Student: Which surface of the target, a DUF1902 domain-containing protein from Hyphomicrobiales, does this minibinder cover?

The target sequence is MDTITISAVAFEEEGVWVVQGIEYDICTHAKDPASVPTAFMRAIAENACITQHLGREPLQGIKPAPARFKALFDEAVTQVKPVRDGLGLPHLPIAAMDIRLAEHA

The starting binder is NKKKKKKKKREKKIKAKIKFFSKLLKRAEEQLREIENLKSAIGDRARESIKKRKRQFIELQKELIEKLEKELEELEKQ

In silico complex, binder last:
């Protein structure tokens, strides 16, 4: 498996932070912006683990997010630091991770 | 004897995977219920979007568990 880039945009809706992957249509939620990186990385790891056990390359077959989320991601300027340690994730060859906070959906 | 030991090891691994992914499925189903119970905590569009993706993920988890259960069933027949 070649190295992969994983991006997400997160936005707040009435006290819940929605976290939407870009290259992969994976969506989760977090209580606050500090929890966004952990929530997203856990969702990525779970999806990678499940696809791998289905006999696929990790994340294979998961389509990109709907276009409106790519647009929201491109406009977002606030980056949050990814968190990788202590999550028990499968070994993914992640070359870059870009998680951004959007001010509105 | 050697074949019997390999079969038992494989059965144990498959059972462990089913247990692990069943816990993951249970967690995903609990998260979906939490979102469904948040009437005005999130907007209707955001709630429906989250629910759609969680349901898609749940279906993928169920597919994997079914595959593992079939593998265990076939192995036990041998």
């Amino acid at each position: 498996m070649d190295t992969i880039t994983i991006s997400a945009v997160a936005f707040e809706e009435e006290g819940v932070w929605v976290v939407q992957g870009i290259e992969y249509d994976i969506c989760t939620h977090a209580k606050d912006p500090a929890s966004v990186p952990t929530a997203f990385m856990r969702a990525i790891a779970e999806n990678a683990c499940i696809t791998q056990h289905l006999g696929r390359e990790p994340l294979q077959g998961i389509k990109p997010a709907p276009a409106r989320f790519k647009a929201l991601f491109d406009e977002a300027v606030t980056q949050v630091k990814p968190v990788r340690d202590g999550l028990g994730l499968p070994h993914l060859p992640i070359a870059a991770m870009d998680i951004r906070l959007a001010e509105h959906a | 004897n050697k074949k019997k030991k390999k079969k038992k090891k494989r059965e144990k691994k498959i059972k462990a995977k089913i247990k692990f992914f069943s816990k993951l499925l249970k967690r995903a189903e609990e998260q979906l219920r939490e979102i469904e119970n948040l009437k005005s905590a999130i907007g209707d569009r955001a709630r429906e979007s989250i629910k759609k993706r969680k349901r898609q993920f749940i279906e993928l988890q169920k597919e994997l568990i079914e595959k593992l259960e079939k593998e265990l069933e076939e192995l036990e027949k041998q």

Tutor: Its two helices and their connecting loop lie across a target helix, the neighboring strands and nearby loops. All the structures and outcomes here come from computational prediction, with each effect judged by comparing modelled interfaces, and nothing is measured.

Student: What does p.Gln31Asp + p.Arg45Phe do to the starting binder?

Tutor: The modelled interaction gets stronger, and this variant becomes the baseline. In the binder's first helix, Gln31 only grazes target His29, whereas Asp31 rests against it. In the second, Arg45 has no lasting contact, while Phe45 lies against target Arg68. Removing a positive charge near an arginine may help, but neither edit can be credited alone.

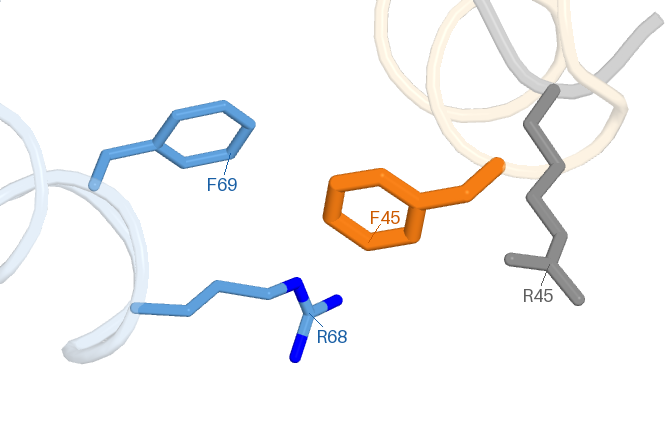
The p.Arg45Phe edit is shown near target Arg68 and Phe69, with the old side chain gray, the new one orange and target residues blue. Only one of the repeated predictions is pictured each time, with dashes for its possible hydrogen bonds; the discussion ignores those that don't recur across predictions.

Student: And p.Glu34Val + p.Ile50Met?

Tutor: It comes out ahead in the prediction and is the new baseline. Val34, in the first helix, leans on target His29, which Glu34 only brushed. Met50, in the second, keeps target Cys27 and trades Val18 for Phe69, nonpolar partners that suit a flexible, oily chain. The whole binder also shifts, and its Asp31 gains a hydrogen bond to target Thr28, so the benefit may be spread out.

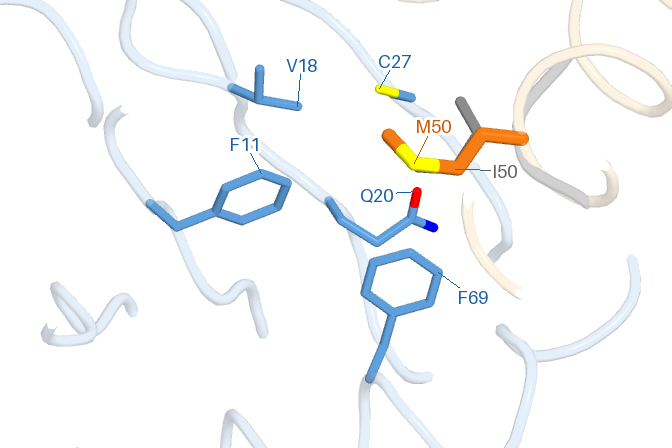
The p.Ile50Met edit is shown with target Phe11, Val18, Gln20, Cys27 and Phe69, the old binder overlaid on the new pose.

Student: How does p.Glu30Thr + p.Lys54Trp fare?

Tutor: It scores below the baseline and is dropped. Thr30 loses a faint contact with target His29. Trp54 covers target Cys27 and Thr28, but gives up the hydrogen bond from Lys54 to the Cys27 backbone, and binder Asp31 loses its bond to Thr28. The bulky ring may crowd these polar contacts.

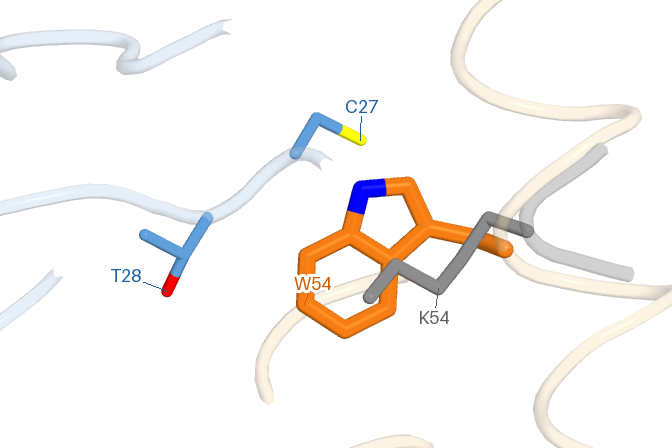
The p.Lys54Trp edit is shown beside target Cys27 and Thr28.

Student: What about p.Asp31Leu + p.Arg53Tyr?

Tutor: The predicted effect is strongly negative, so the baseline stays. Binder Asp31 hydrogen-bonds to target Thr28 and His29, including the His29 backbone, and binder Arg53 forms a salt bridge with target Asp25. Leucine's side chain cannot hydrogen-bond and tyrosine lacks the positive charge. The variant cannot be placed reliably, so its contacts are unknown.

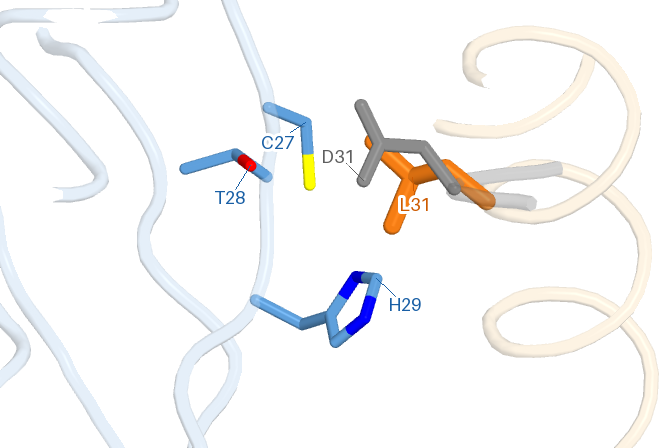
The p.Asp31Leu edit is shown with target Cys27, Thr28 and His29.

Student: What happens with p.Val34Ile?

Tutor: The modelled interaction gets weaker, and Val34 stays. Isoleucine keeps the contact with target His29 and also reaches Val16. The contacts don't explain the decline, though the extra carbon may fit awkwardly against the strands.

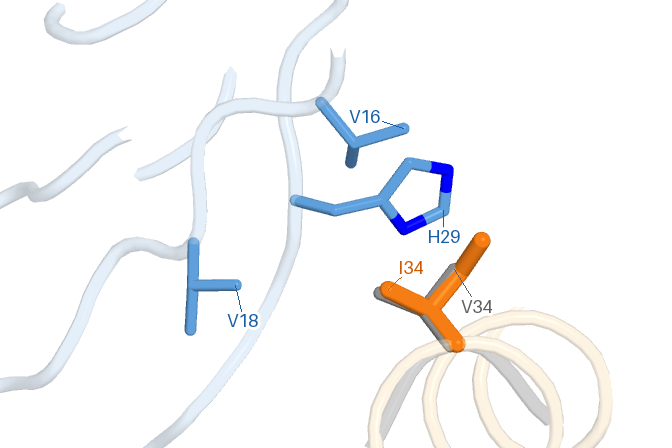
The p.Val34Ile edit is shown among target Val16, Val18 and His29.

Student: And p.Lys39Leu + p.Leu64Met?

Tutor: That scores far below the baseline and is set aside. In the binder's loop, Leu39 keeps the backbone hydrogen bond to target Glu13 and touches Glu14, but removes a positive charge near both acids. Met64, in the second helix, keeps target His53 and swaps Leu54 for Ile50. Binder Asp31 also loses its bond to the target's His29 backbone. Any of these could contribute.

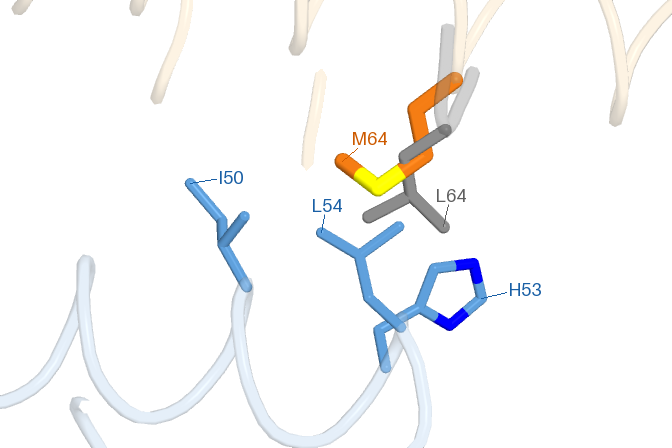
The p.Leu64Met edit is shown against target Ile50, His53 and Leu54.

Student: Where does p.Phe21Gln + p.Arg53Asn land?

Tutor: Behind the baseline in the prediction, so neither edit is kept. Binder Phe21 covers Cys49, Ile50 and His53 on the target helix, which polar Gln21 only skims. Asn53 hydrogen-bonds to the backbone of target Asp25 but cannot replace the salt bridge. Lost nonpolar cover and lost charge pairing are both plausible costs.

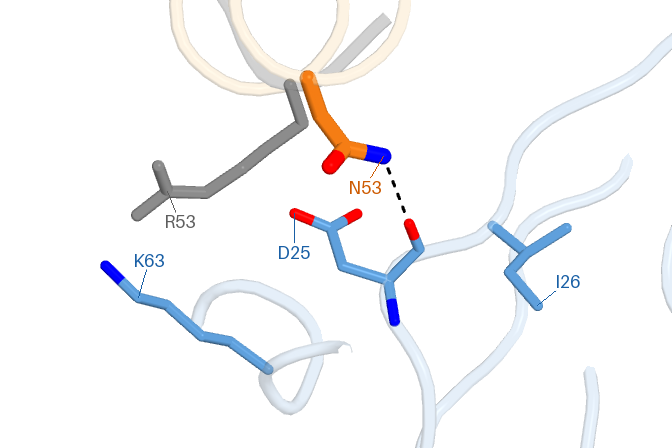
The p.Arg53Asn edit is shown near target Asp25, Ile26 and Lys63.

Student: What is the result of p.Glu30Lys + p.Lys39Glu?

Tutor: It is computed to be very unfavorable and is discarded. Lys30 has no stable partner. Glu39 loses the backbone bond to target Glu13 and lies against Glu14, where like charges probably repel. The binder shifts, and its Asp31 loses hydrogen bonds to target Thr28 and the His29 backbone.

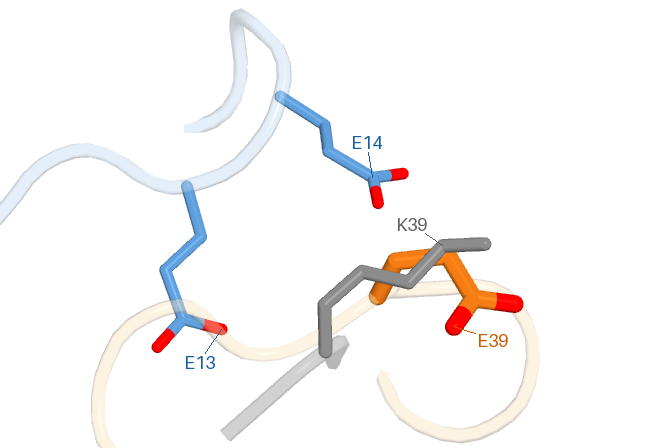
The p.Lys39Glu edit is shown beside target Glu13 and Glu14.

Student: What does p.Leu24Val do?

Tutor: The modelled interaction gets much stronger, making this the baseline. Leu24, in the first helix, touches target Glu46 and Ile50, while valine touches only Glu46. Binder Phe20 now reaches Glu46 too, and binder Lys17 meets target His53, although some contacts elsewhere disappear. The shorter side chain probably lets the binder helix settle better against the target helix.

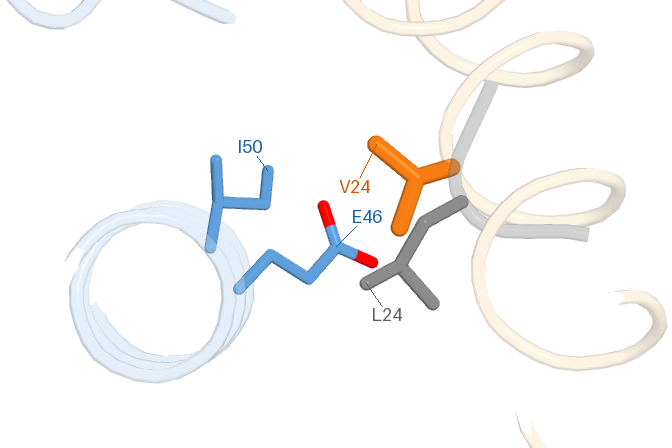
The p.Leu24Val edit is shown with target Glu46 and Ile50.

Student: How about p.Val24Phe + p.Phe57Val?

Tutor: The predicted effect is negative, and the baseline holds. Phe24 adds target Cys49, but binder Phe20 loses Glu46. In the second helix, Phe57 lies against target Asn47 and Ile50, which the smaller Val57 scarcely reaches. Crowding at one site and a gap at the other could both matter.

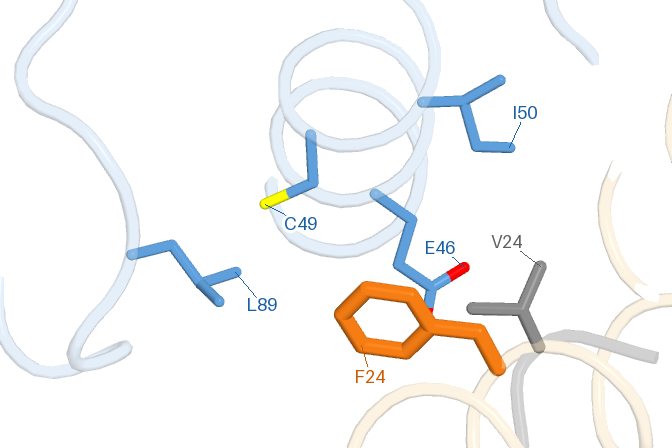
The p.Val24Phe edit is shown with target Glu46, Cys49, Ile50 and Leu89.

Student: And p.Val24Phe + p.Lys39Arg?

Tutor: This variant scores below the baseline and is not kept. Arg39 retains the backbone bond to target Glu13 and adds a salt bridge with Glu14, a sensible pairing. Phe24 spreads over target Glu46, Cys49 and Ile50, but binder Phe20 again loses Glu46, and binder Lys17 loses His53. Any benefit from the arginine remains unresolved.

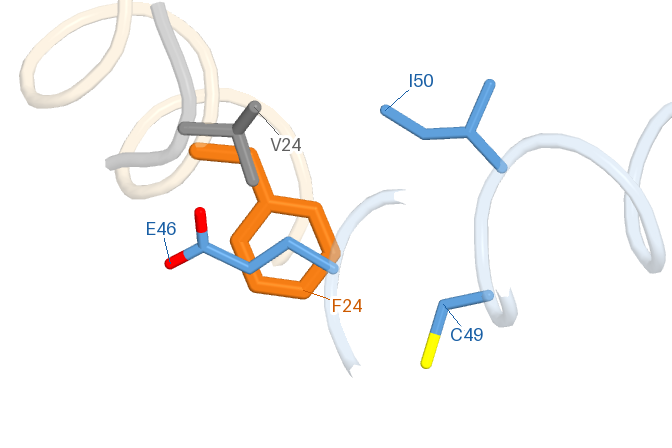
The p.Val24Phe edit is shown against target Glu46, Cys49 and Ile50.

Student: What comes of p.Arg27Met + p.Glu30Asp?

Tutor: It falls far behind in the prediction and is dropped. Arg27, in the first helix, forms a salt bridge with target Glu46, despite lying near the like-charged Arg42. Met27 touches both but cannot pair charges, and binder Phe20 loses Glu46. Asp30 grazes target His29 just as Glu30 does, so the lost bridge is the likelier cause.

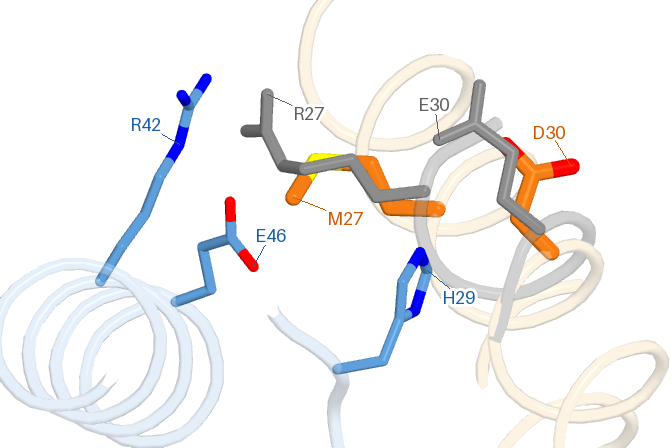
The p.Arg27Met + p.Glu30Asp edits are shown with target His29, Arg42 and Glu46.

Student: What about p.Val24Phe alone?

Tutor: It is computed to be unfavorable, so Val24 remains. The ring reaches target Cys49 and Ile50 as well as Glu46, while binder Phe20 loses Glu46 once more. This isolates a cost of phenylalanine here. Since leucine also trails valine, the likely reason is limited room between the helices.

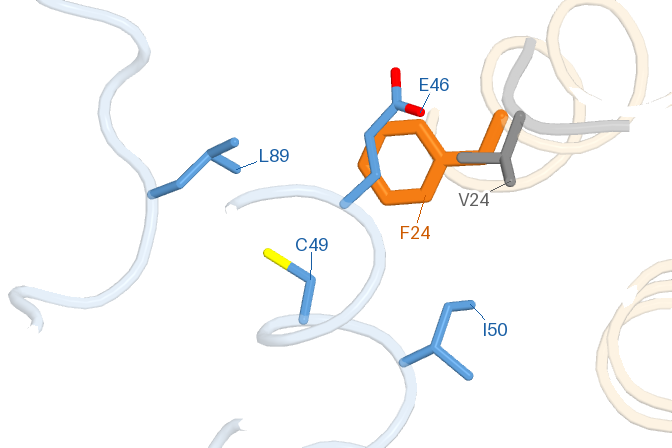
The p.Val24Phe edit is shown among target Glu46, Cys49, Ile50 and Leu89.

Student: How does p.Lys17Trp compare?

Tutor: It scores about level with the baseline, which is retained. Both side chains rest on target His53 from the binder's first helix. The large ring finds no new partner, suggesting a tolerant spot at the interface's edge.

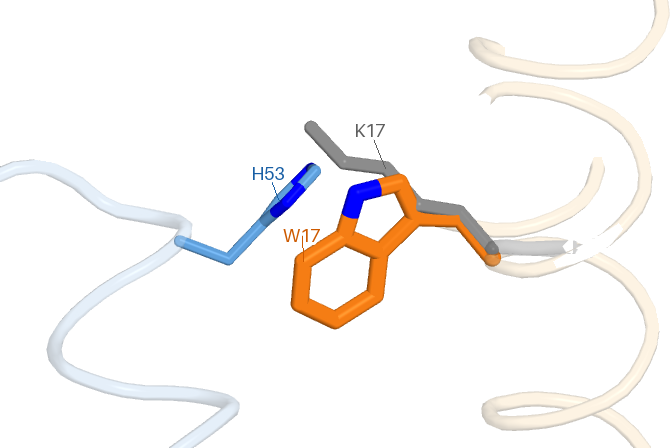
The p.Lys17Trp edit is shown next to target His53.

Student: And p.Glu30Gln + p.Ser40Ala?

Tutor: The predicted effect is neutral, and neither is adopted. Binder residue 30 still only brushes target His29, and loop residue 40 only brushes target Glu13. The removed charge and hydroxyl appear to do little there.

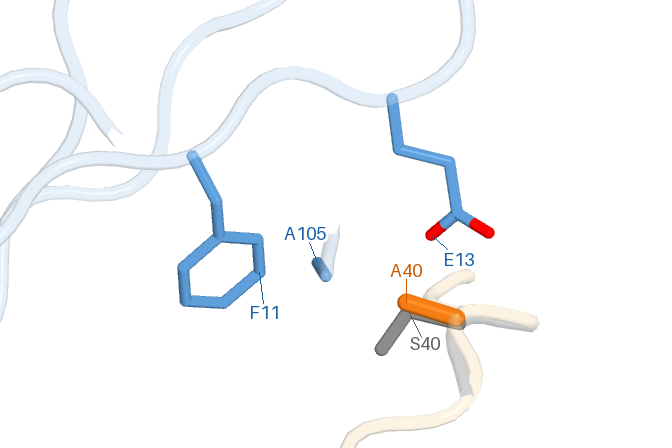
The p.Ser40Ala edit is shown near target Phe11, Glu13 and Ala105.

Student: What does p.Ile35Phe + p.Ile42Met give?

Tutor: The modelled interaction is essentially unchanged, so the baseline stands. Ile35, in the first helix, hardly reaches target Cys27, whereas Phe35 meets Val18, Cys27 and Thr28. In the loop, Met42 keeps target Phe11 and Phe69 and adds Leu72, but touches Arg68 without Ile42's backbone hydrogen bond. Gains and losses may cancel.

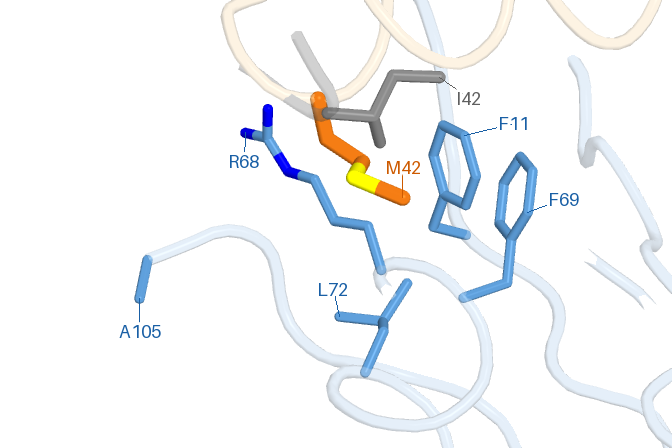
The p.Ile42Met edit is shown with target Phe11, Arg68, Phe69, Leu72 and Ala105.

Student: And p.Phe21Lys + p.Asp31Ser?

Tutor: It scores far below the baseline and is discarded. Lysine replaces the ring covering target Ile50 and His53 with a charged chain. Serine is shorter than aspartate and uncharged, so it may not sustain the bonds to target Thr28 and His29. No dependable placement emerges, and the edits' separate costs are unknown.

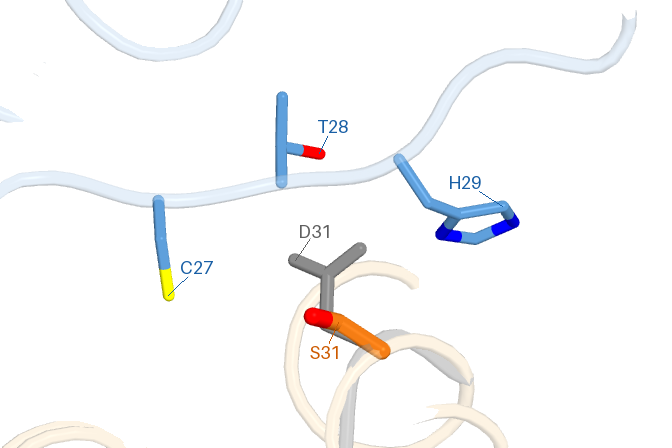
The p.Asp31Ser edit is shown with target Cys27, Thr28 and His29, the variant overlaid on the baseline's pose.

Student: Which design is best overall?

Tutor: The one carrying p.Leu24Val + p.Gln31Asp + p.Glu34Val + p.Arg45Phe + p.Ile50Met. It scores far above the start, and its interface is predicted with confidence.

Its sequence is NKKKKKKKKREKKIKAKIKFFSKVLKRAEEDLRVIENLKSAIGDFARESMKKRKRQFIELQKELIEKLEKELEELEKQ

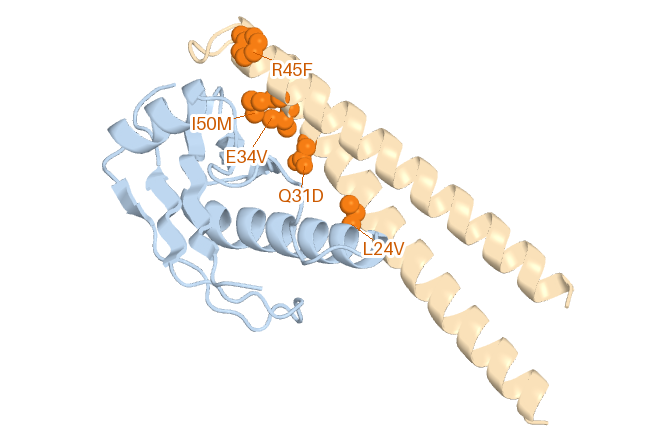
The final complex shows the target in pale blue and the binder in pale orange, with side chains that differ from the start as orange spheres.

Student: So what does this target want from a binder?

Tutor: Along the target helix, the predictions favor a compact valine at binder position 24, the clearest single-edit result. Around it, binder Phe20, Phe21 and Phe57 cover the surface from target Glu46 to His53, and binder Arg27 pairs with Glu46.

At the strands, they favor binder Asp31 bonding to target Thr28 and His29, a small Val34 beside it, and nonpolar Met50 against target Cys27 and Phe69. Binder Arg53 and Lys54 bond to the backbone of target Asp25 and Cys27. The binder's loop lays Leu38 and Ile42 on target Phe11 and keeps Lys39 near acidic Glu13 and Glu14. Much of this rests on paired edits, so individual contributions are less certain.

The predictions disfavor extra bulk at binder positions 24 and 34, and variants that remove the rings at 21 or 57, the aspartate at 31, or the positive charges at 27, 39, 53 or 54. Here, touching more of the target is not enough to improve the predicted binding.